# Engineering an antibody Fv against a tRNA-binding domain

The starting design is an antibody Fv with no reliably predicted position on its target, the tRNA-binding domain of the phenylalanine–tRNA ligase beta subunit from Nitratidesulfovibrio vulgaris.

Target sequence: FDAIEPIVVGHVVSRERHPEADKLSVCKVDVGQGEPLDIVCGAPNVAAGQRVPVALVGTTMPGGMVIKKAKLRGQPSHGMICSERELGLGEDHDGIMVLPESFRIGARLV

Starting design: VH: QVQLVQSGAEVKKPGASVKVSCKASGYNFIYDEINWMRQAPGQGLEWMGWIGVKSRETTYADKFQGRVTFTLDTSISTAYMELSRLRSDDTAVYYCARLEYLFVEIKLFVIWGQGTLVTVSS VL: DVVMTQSPLSLPVTLGQPASISCRSSQSLYKDDWHIQLHWYLQKPGQSPQLLIYEVSSRFSGVPDRFSGSGSGTDFTLKISRVEAEDVGVYYCMQALSDSFTFGQGTKLEIK

Backbone model:
């Protein structure tokens, strides 16, 4: 909670298989700021319809890494969908964190 | 501020054991994976293994298997590394570092302890 | 185990001149992941190692743009376009492909 800003609630609008990498997903993620973001995700559990924690470009993660625009196997990614471990909220690093659907899109995760 | 603070320098005789502490502050330690590295004088970095704080799972590098033990005291947010049957070639600076994940699968070290010099001499 | 081999091991450089450090892994770091698990660390004199570049070419927060990384598969390079006095230290490449981590031997950069 306390050291994680700005992490926002996103809604995975769509998820498609990455054209060049079977273990990657190409996602459109609504973060409440107009057009959905293009985000590439390596987690096996990402699916359309989920509420997820999103680290926006410019976010400093708990370990000091700054999230930058990336290109993952040729696909642009404008943020990162986070696991519990990346957020310091749990041990799980095998997948992304799935939030209850009651979380409002674009809200800061507190 | 997120930091790891290690115990002070130690001087030991061959055959003894040493226990180095690594105290976390500024964040929730319970979900960490604490890794240990060492660096002999004039030598490079060598990974020794890790311990998961909540899981209590350990992995020891083959070179240290049977001589190193990682333990925890979560009430004071502290990890420990104990190395037994010390030899003169165990003289080194010992580091703890927390494992950081990015994009789920990228593994790297960002936060390191300041290092603990252990000198083994007769 | 993945073996990381650096060259050169000692690198004296004139201030303001470029420097280049090579790192080679004994096996591909692409594995069945979409990331390349190769990182560069700098250990300045008397300090703990600090992350310099992650995933081949991504600069860590606060790292000057005179540092760049490149490479693929098994062969990786760190370049400093114009060496400054604060760049003195030992540079390590590190692989994180599996649950164990391997550092290269280190490259000691000195101002001559």
């Amino acid at each position: 909670f306390d050291a994680i800003e700005p992490i926002v609630v996103g809604h995975v609008v769509s998820r498609e298989r990455h054209p060049e990498a079977d273990k990657l997903s190409v996602c459109k993620v609504d973060v409440g700021q107009g057009e959905p973001l293009d985000i590439v995700c390596g987690a096996p559990n990402v699916a359309a319809g989920q509420r997820v924690p999103v680290a926006l470009v410019g976010t400093t993660m708990p370990g000091g890494m700054v999230i930058k625009k990336a290109k993952l196997r040729g696909q642009p990614s404008h943020g990162m969908i986070c696991s519990e471990r990346e957020l310091g909220l749990g041990e799980d690093h095998d997948g992304i964190m799935v939030l209850p659907e009651s979380f409002r899109i674009g809200a800061r995760l507190v | 501020q997120v930091q790891l603070v290690q115990s002070g320098a130690e001087v030991k005789k061959p055959g003894a054991s040493v226990k180095v502490s690594c105290k976390a502050s500024g964040y929730n330690f319970i979900y960490d994976e604490i890794n240990w590295m060492r660096q002999a004088p004039g030598q490079g970095l060598e990974w020794m293994g890790w311990i998961g704080v909540k899981s209590r799972e350990t992995t020891y590098a083959d070179k240290f298997q049977g001589r190193v033990t990682f333990t925890l005291d979560t009430s004071i947010s502290t990890a420990y590394m104990e190395l037994s049957r010390l030899r003169s070639d165990d003289t080194a600076v010992y580091y703890c570092a927390r494992l950081e994940y990015l994009f789920v699968e990228i593994k790297l070290f960002v936060i390191w302890g300041q290092g603990t010099l252990v000198t083994v001499s007769s | 185990d993945v073996v990381m081999t650096q060259s050169p091991l000692s690198l004296p450089v004139t201030l303001g001149q470029p420097a280049s450090i090579s790192c080679r892994s004994s096996q591909s770091l692409y594995k069945d992941d979409w990331h390349i698990q190769l990182h560069w660390y700098l250990q300045k004199p008397g300090q703990s190692p600090q992350l310099l570049i992650y995933e081949v070419s991504s600069r860590f927060s606060g790292v000057p743009d005179r540092f760049s990384g490149s490479g693929s598969g098994t062969d990786f390079t760190l370049k400093i376009s114009r060496v400054e006095a604060e760049d003195v230290g030992v540079y390590y490449c590190m692989q994180a492909l599996s649950d164990s981590f391997t550092f290269g031997q280190g490259t000691k950069l000195e101002i001559k």

All structures and binding outcomes here are computed, not measured. Numbering runs sequentially along each chain. Binder residues are marked VH or VL, and unmarked residues belong to the target. Each mutant is built on the running best and compared with it.

1. VH Y31T shortens a CDR-H1 tyrosine whose contacts are unknown in the unplaced starting design. Adding this change should make binding weaker. The mutant also lacks a dependable pose, so contacts cannot explain the result, and the tyrosine stays.

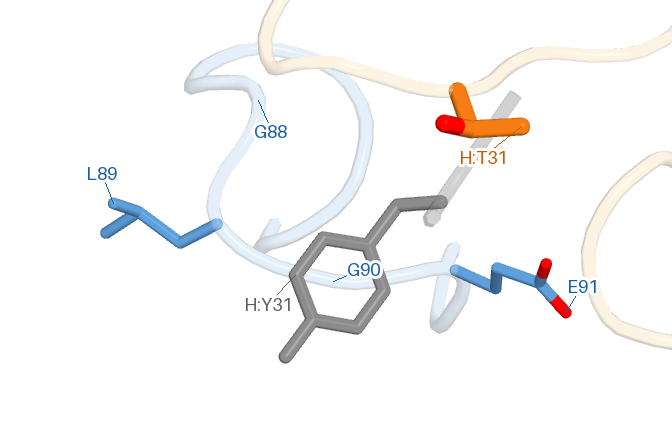
VH Y31T, with the old side chain in gray, the new one in orange and target Gly88, Leu89, Gly90 and Glu91 in blue. Here and below, any dashes link polar atoms that lie close in one sampled model; the description keeps to bonds found in a majority of the models.

2. VL S58N replaces a CDR-L2 serine, likewise without assignable partners. Given this change, greatly improved binding is expected. The Fv now settles into place, with VL Asn58 resting against Ala70 and hydrogen-bonding to the Lys71 backbone. The longer amide may reach a backbone group that serine cannot. This mutant becomes the running best.

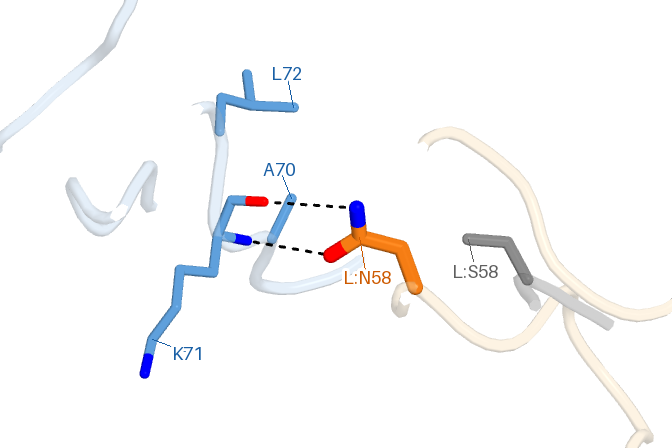
VL S58N beside target Ala70, Lys71 and Leu72.

3. VH V110A trims a CDR-H3 valine lying against Met65, while VL D33Y replaces a CDR-L1 aspartate whose backbone pairs with those of Asp22 and Lys23. As a result, predicted affinity decreases sharply. VH Ala110 still meets Met65, but VL Tyr33 only grazes Glu20 and Arg73, and CDR-H3 loses contacts at His93 and Asp94. These losses may outweigh relief of the charge repulsion with Asp22. Neither change is kept.

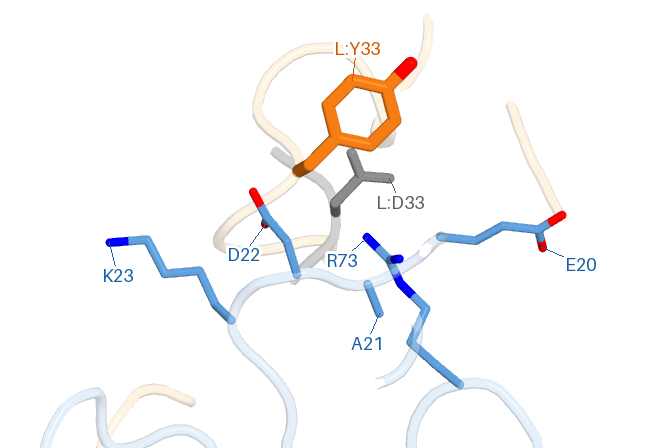
VL D33Y near target Glu20, Asp22, Lys23 and Arg73.

4. VL Y30D and VL H35F alter CDR-L1 residues that lean on Arg73 and Leu24, respectively. The binder bearing both is predicted to engage the target far less tightly than the running best does. No reliable pose remains. Losing the aromatic face against Arg73 could matter, but the pair does not separate the effects, and both are dropped.

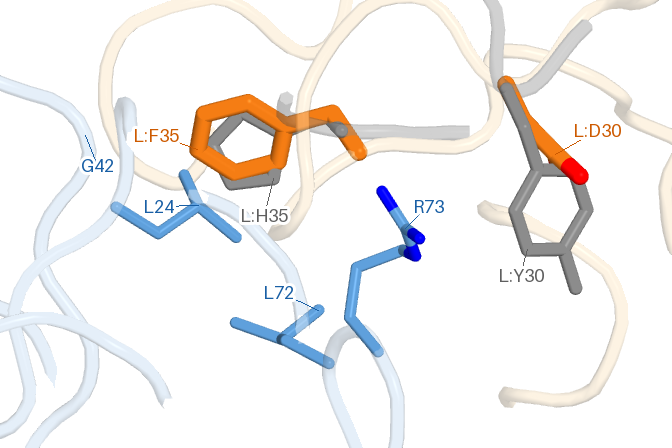
VL Y30D and VL H35F overlaid on the earlier pose, with target Leu24, Gly42, Leu72 and Arg73.

5. VH E105K reverses the charge of a CDR-H3 glutamate that hydrogen-bonds to His93 and sits near Asp94. VL W34S removes a CDR-L1 indole covering Lys23 and Leu24. Under this variant, the modelled interaction is strongly disfavoured. The Fv can no longer be placed with confidence, leaving the cause unclear, and the running best stands.

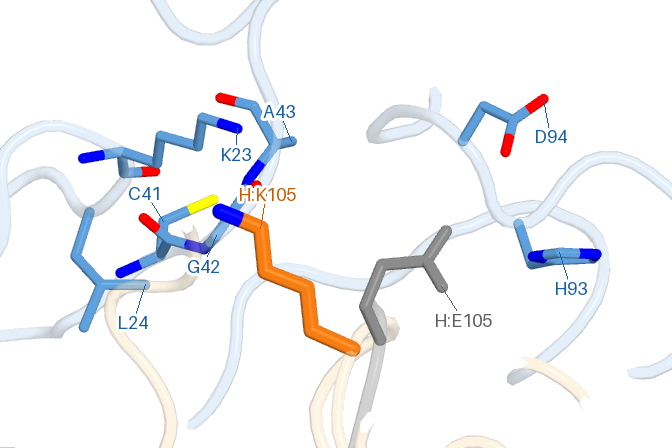
VH E105K overlaid on the earlier pose, with target Gly42, His93 and Asp94.

6. VH E105K now accompanies VL H35F, replacing the glutamate beside His93 and Asp94 and the histidine against Leu24. For binding to the target, this pair is predicted to be beneficial. VH Lys105 forms a salt bridge with Asp94, VL Phe35 spans Leu24, Gly42 and Leu72, and VH Phe103 gains a backbone hydrogen bond with Gly42. Charge complementarity and fuller hydrophobic packing may both contribute. Both changes are carried forward, although each fares badly with its earlier partner.

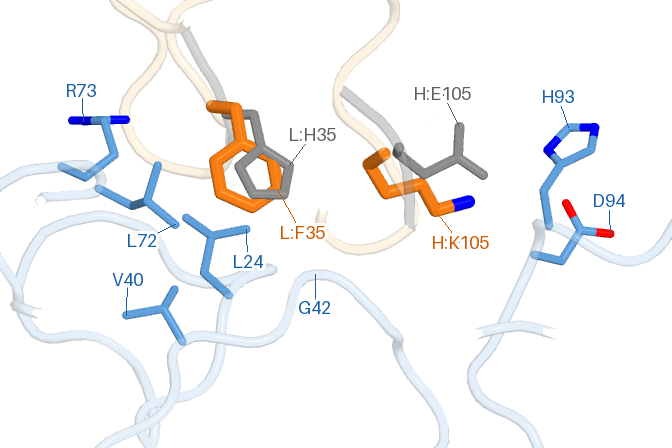
VH E105K and VL H35F with target Leu24, Gly42, Leu72, His93 and Asp94.

7. VH F103R puts a charge where a CDR-H3 ring nestles among Leu72, Ser77 and Met80, and VL F60A removes a CDR-L2 ring from Met65. Adding these changes should make binding much weaker. VH Arg103 reaches the Gly79 backbone but gives up Ser77 and the Gly42 hydrogen bond, while VL Ala60 merely brushes Lys68. Both largely nonpolar sites plausibly prefer phenylalanine, and both rings stay.

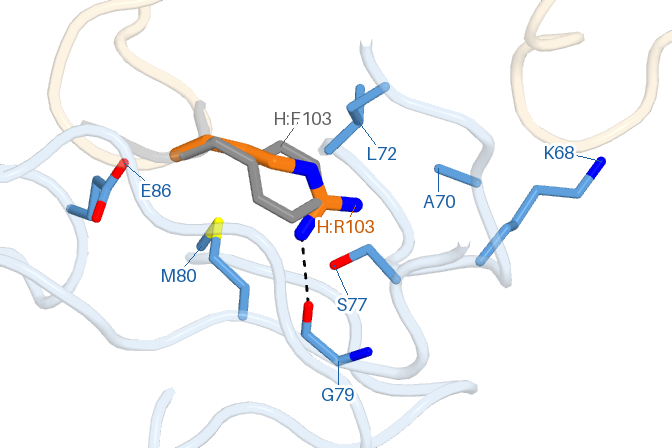
VH F103R among target Leu72, Ser77, Gly79, Met80 and Glu86.

8. VL D33Y alone replaces an aspartate that now touches Asp22 and makes a backbone hydrogen bond and a salt bridge with Lys23. Given this change, binding is expected to be essentially unaltered. The tyrosine only skims the target, but VL Glu55 gains a hydrogen bond to the Arg73 backbone, perhaps compensating. The running best keeps its aspartate.

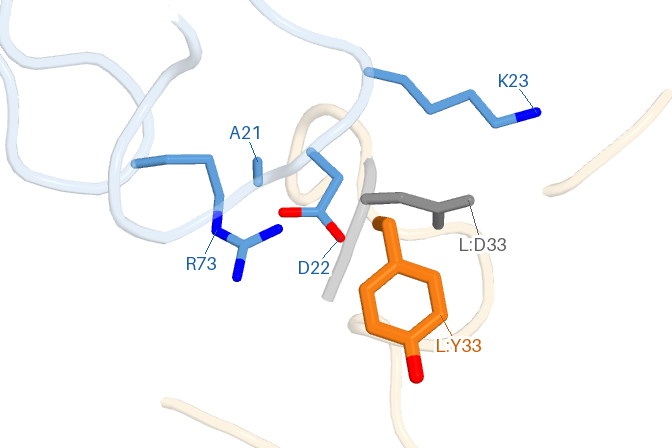
VL D33Y beside target Ala21, Asp22, Lys23 and Arg73.

9. VH E100Q neutralizes a CDR-H3 glutamate against Gly63, and VL W34S removes the indole resting on Lys23. As a result, computed affinity increases. VH Gln100 makes only glancing contacts, and VL Ser34 preserves a backbone hydrogen bond to Arg73. VL Asp33 gains backbone pairing with Asp22 and VL Phe35 reaches Val40, suggesting that CDR-L1 seats better. Both changes are kept. The running best thus contains both changes of mutant 5, showing how much their effect depends on the surrounding sequence.

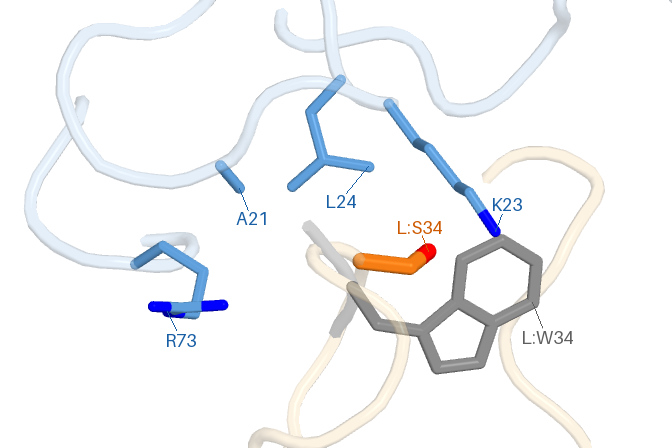
VL W34S with target Ala21, Lys23, Leu24 and Arg73.

10. VH F103I replaces the ring among Leu72, Ser77 and Met80, while VH V104L enlarges its neighbour against Ala43 and Gly95. The binder bearing them is modelled as engaging the target far less tightly than the running best does. VH Leu104 touches more of the target, but VH Ile103 loses Gly42 and Ser77, and hydrogen bonds from VH Tyr101 to His93 and VH Leu102 to Glu86 disappear. The new shapes may shift the loop out of register. Neither is kept.

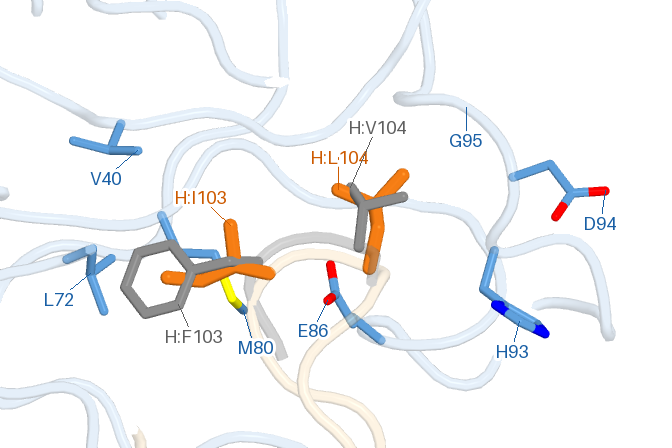
VH F103I and VH V104L with target Leu72, Met80, Glu86, His93 and Gly95.

11. VH F103N exchanges the same ring for a small amide, and VL D33Y replaces the aspartate paired with the Asp22 and Lys23 backbones. Under this variant, the predicted interaction is disfavoured. Both positions retain their backbone hydrogen bonds, and VH Asn103 adds a bond to the Val40 backbone but leaves Leu72 and Ser77. Lost aromatic packing is the likelier cause, since VL D33Y alone is neutral in an earlier background. The pair is set aside.

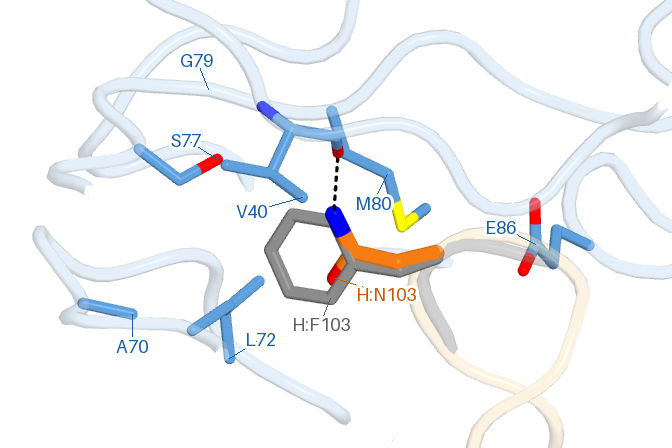
VH F103N among target Val40, Leu72, Ser77 and Met80.

12. VH Y31G removes a ring lying along Gly88 to Glu91, and VL F35R replaces one contacting Leu24, Val40, Gly42 and Leu72. For binding, the pair is predicted to be very harmful. No trustworthy pose survives. Glycine offers no side chain for packing and arginine brings charge to a hydrophobic patch, so either could be responsible. Both rings stay.

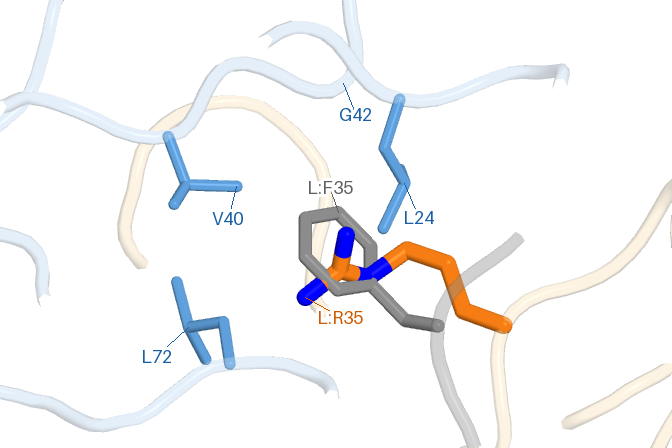
VL F35R overlaid on the earlier pose, with target Leu24, Val40, Gly42 and Leu72.

13. VL F35P alone replaces the ring on that patch. Adding this change should make binding weaker. Proline reaches only Leu24, and VH Phe103 loses its backbone bond with Gly42. VL Phe35 therefore appears both to cover the patch and to support CDR-H3, and it is retained.

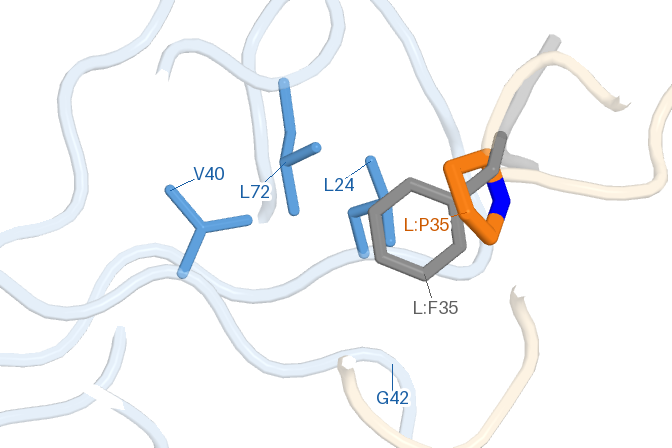
VL F35P with target Leu24, Val40, Gly42 and Leu72.

14. VH Y31D replaces the tyrosine along Gly88 to Glu91, while VL E55G removes a CDR-L2 side chain from Leu72. Given these changes, greatly diminished binding is expected. The pose becomes uncertain. Lost packing at either site, or a new negative charge near Glu91, might account for this. Neither change is kept.

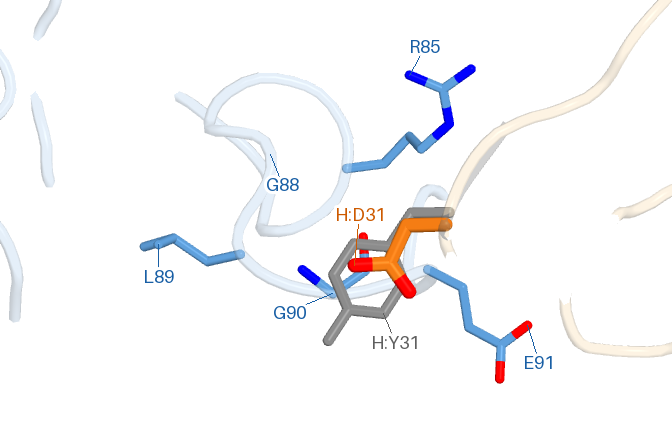
VH Y31D overlaid on the earlier pose, with target Arg85 and Gly88 to Glu91.

15. VH Y101E replaces a CDR-H3 tyrosine against Arg85 and His93, and VL F35W enlarges the ring on the Leu24 patch. As a result, predicted affinity decreases. VH Glu101 forms a salt bridge with Arg85 and VL Trp35 adds Cys41, yet VH Tyr31 and VH Leu99 lose their backbone hydrogen bonds to Arg85. The new contacts may come at the expense of better ones, and the running best stands.

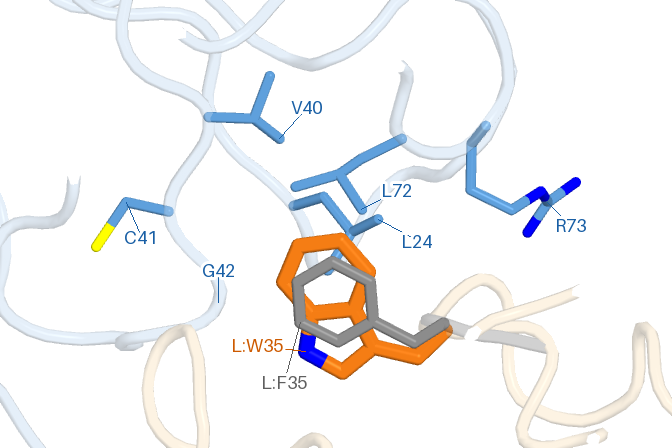
VL F35W with target Leu24, Val40, Cys41, Gly42 and Leu72.

The best design overall is mutant 9, carrying VH E100Q and E105K with VL W34S, H35F and S58N. It has a confidently modelled interface and is predicted to bind far better than the start.

Final design: VH: QVQLVQSGAEVKKPGASVKVSCKASGYNFIYDEINWMRQAPGQGLEWMGWIGVKSRETTYADKFQGRVTFTLDTSISTAYMELSRLRSDDTAVYYCARLQYLFVKIKLFVIWGQGTLVTVSS VL: DVVMTQSPLSLPVTLGQPASISCRSSQSLYKDDSFIQLHWYLQKPGQSPQLLIYEVSNRFSGVPDRFSGSGSGTDFTLKISRVEAEDVGVYYCMQALSDSFTFGQGTKLEIK

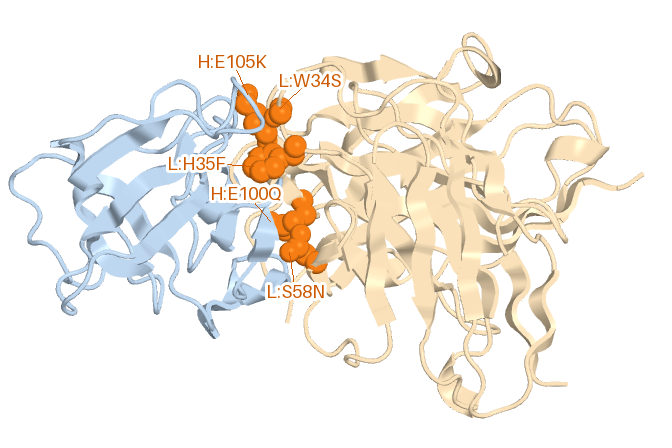
The final complex, with the target in pale blue, the binder in pale orange and side chains that differ from the start as orange spheres.

Against this target, the predictions favour an interface carried by CDR-H3, CDR-L1 and CDR-L2, with help from CDR-H1. They favour phenylalanine at VH 103 against Leu72 and Met80, phenylalanine at VL 35 against Leu24 and Val40, and tyrosines at VH 31 and VH 101 along the stretch from Arg85 to His93. Asparagine at VL 58, reaching the Lys71 backbone, is the one gain traced to a single change. Lysine at VH 105, glutamine at VH 100 and serine at VL 34 are supported only in combination, and the lysine's salt bridge is absent from the final model.

The predictions discourage trading the anchoring rings for small or charged side chains. They also discourage added bulk or new salt bridges that cost the hydrogen bonds linking the binder's backbone to Gly42, Arg85 and Glu86.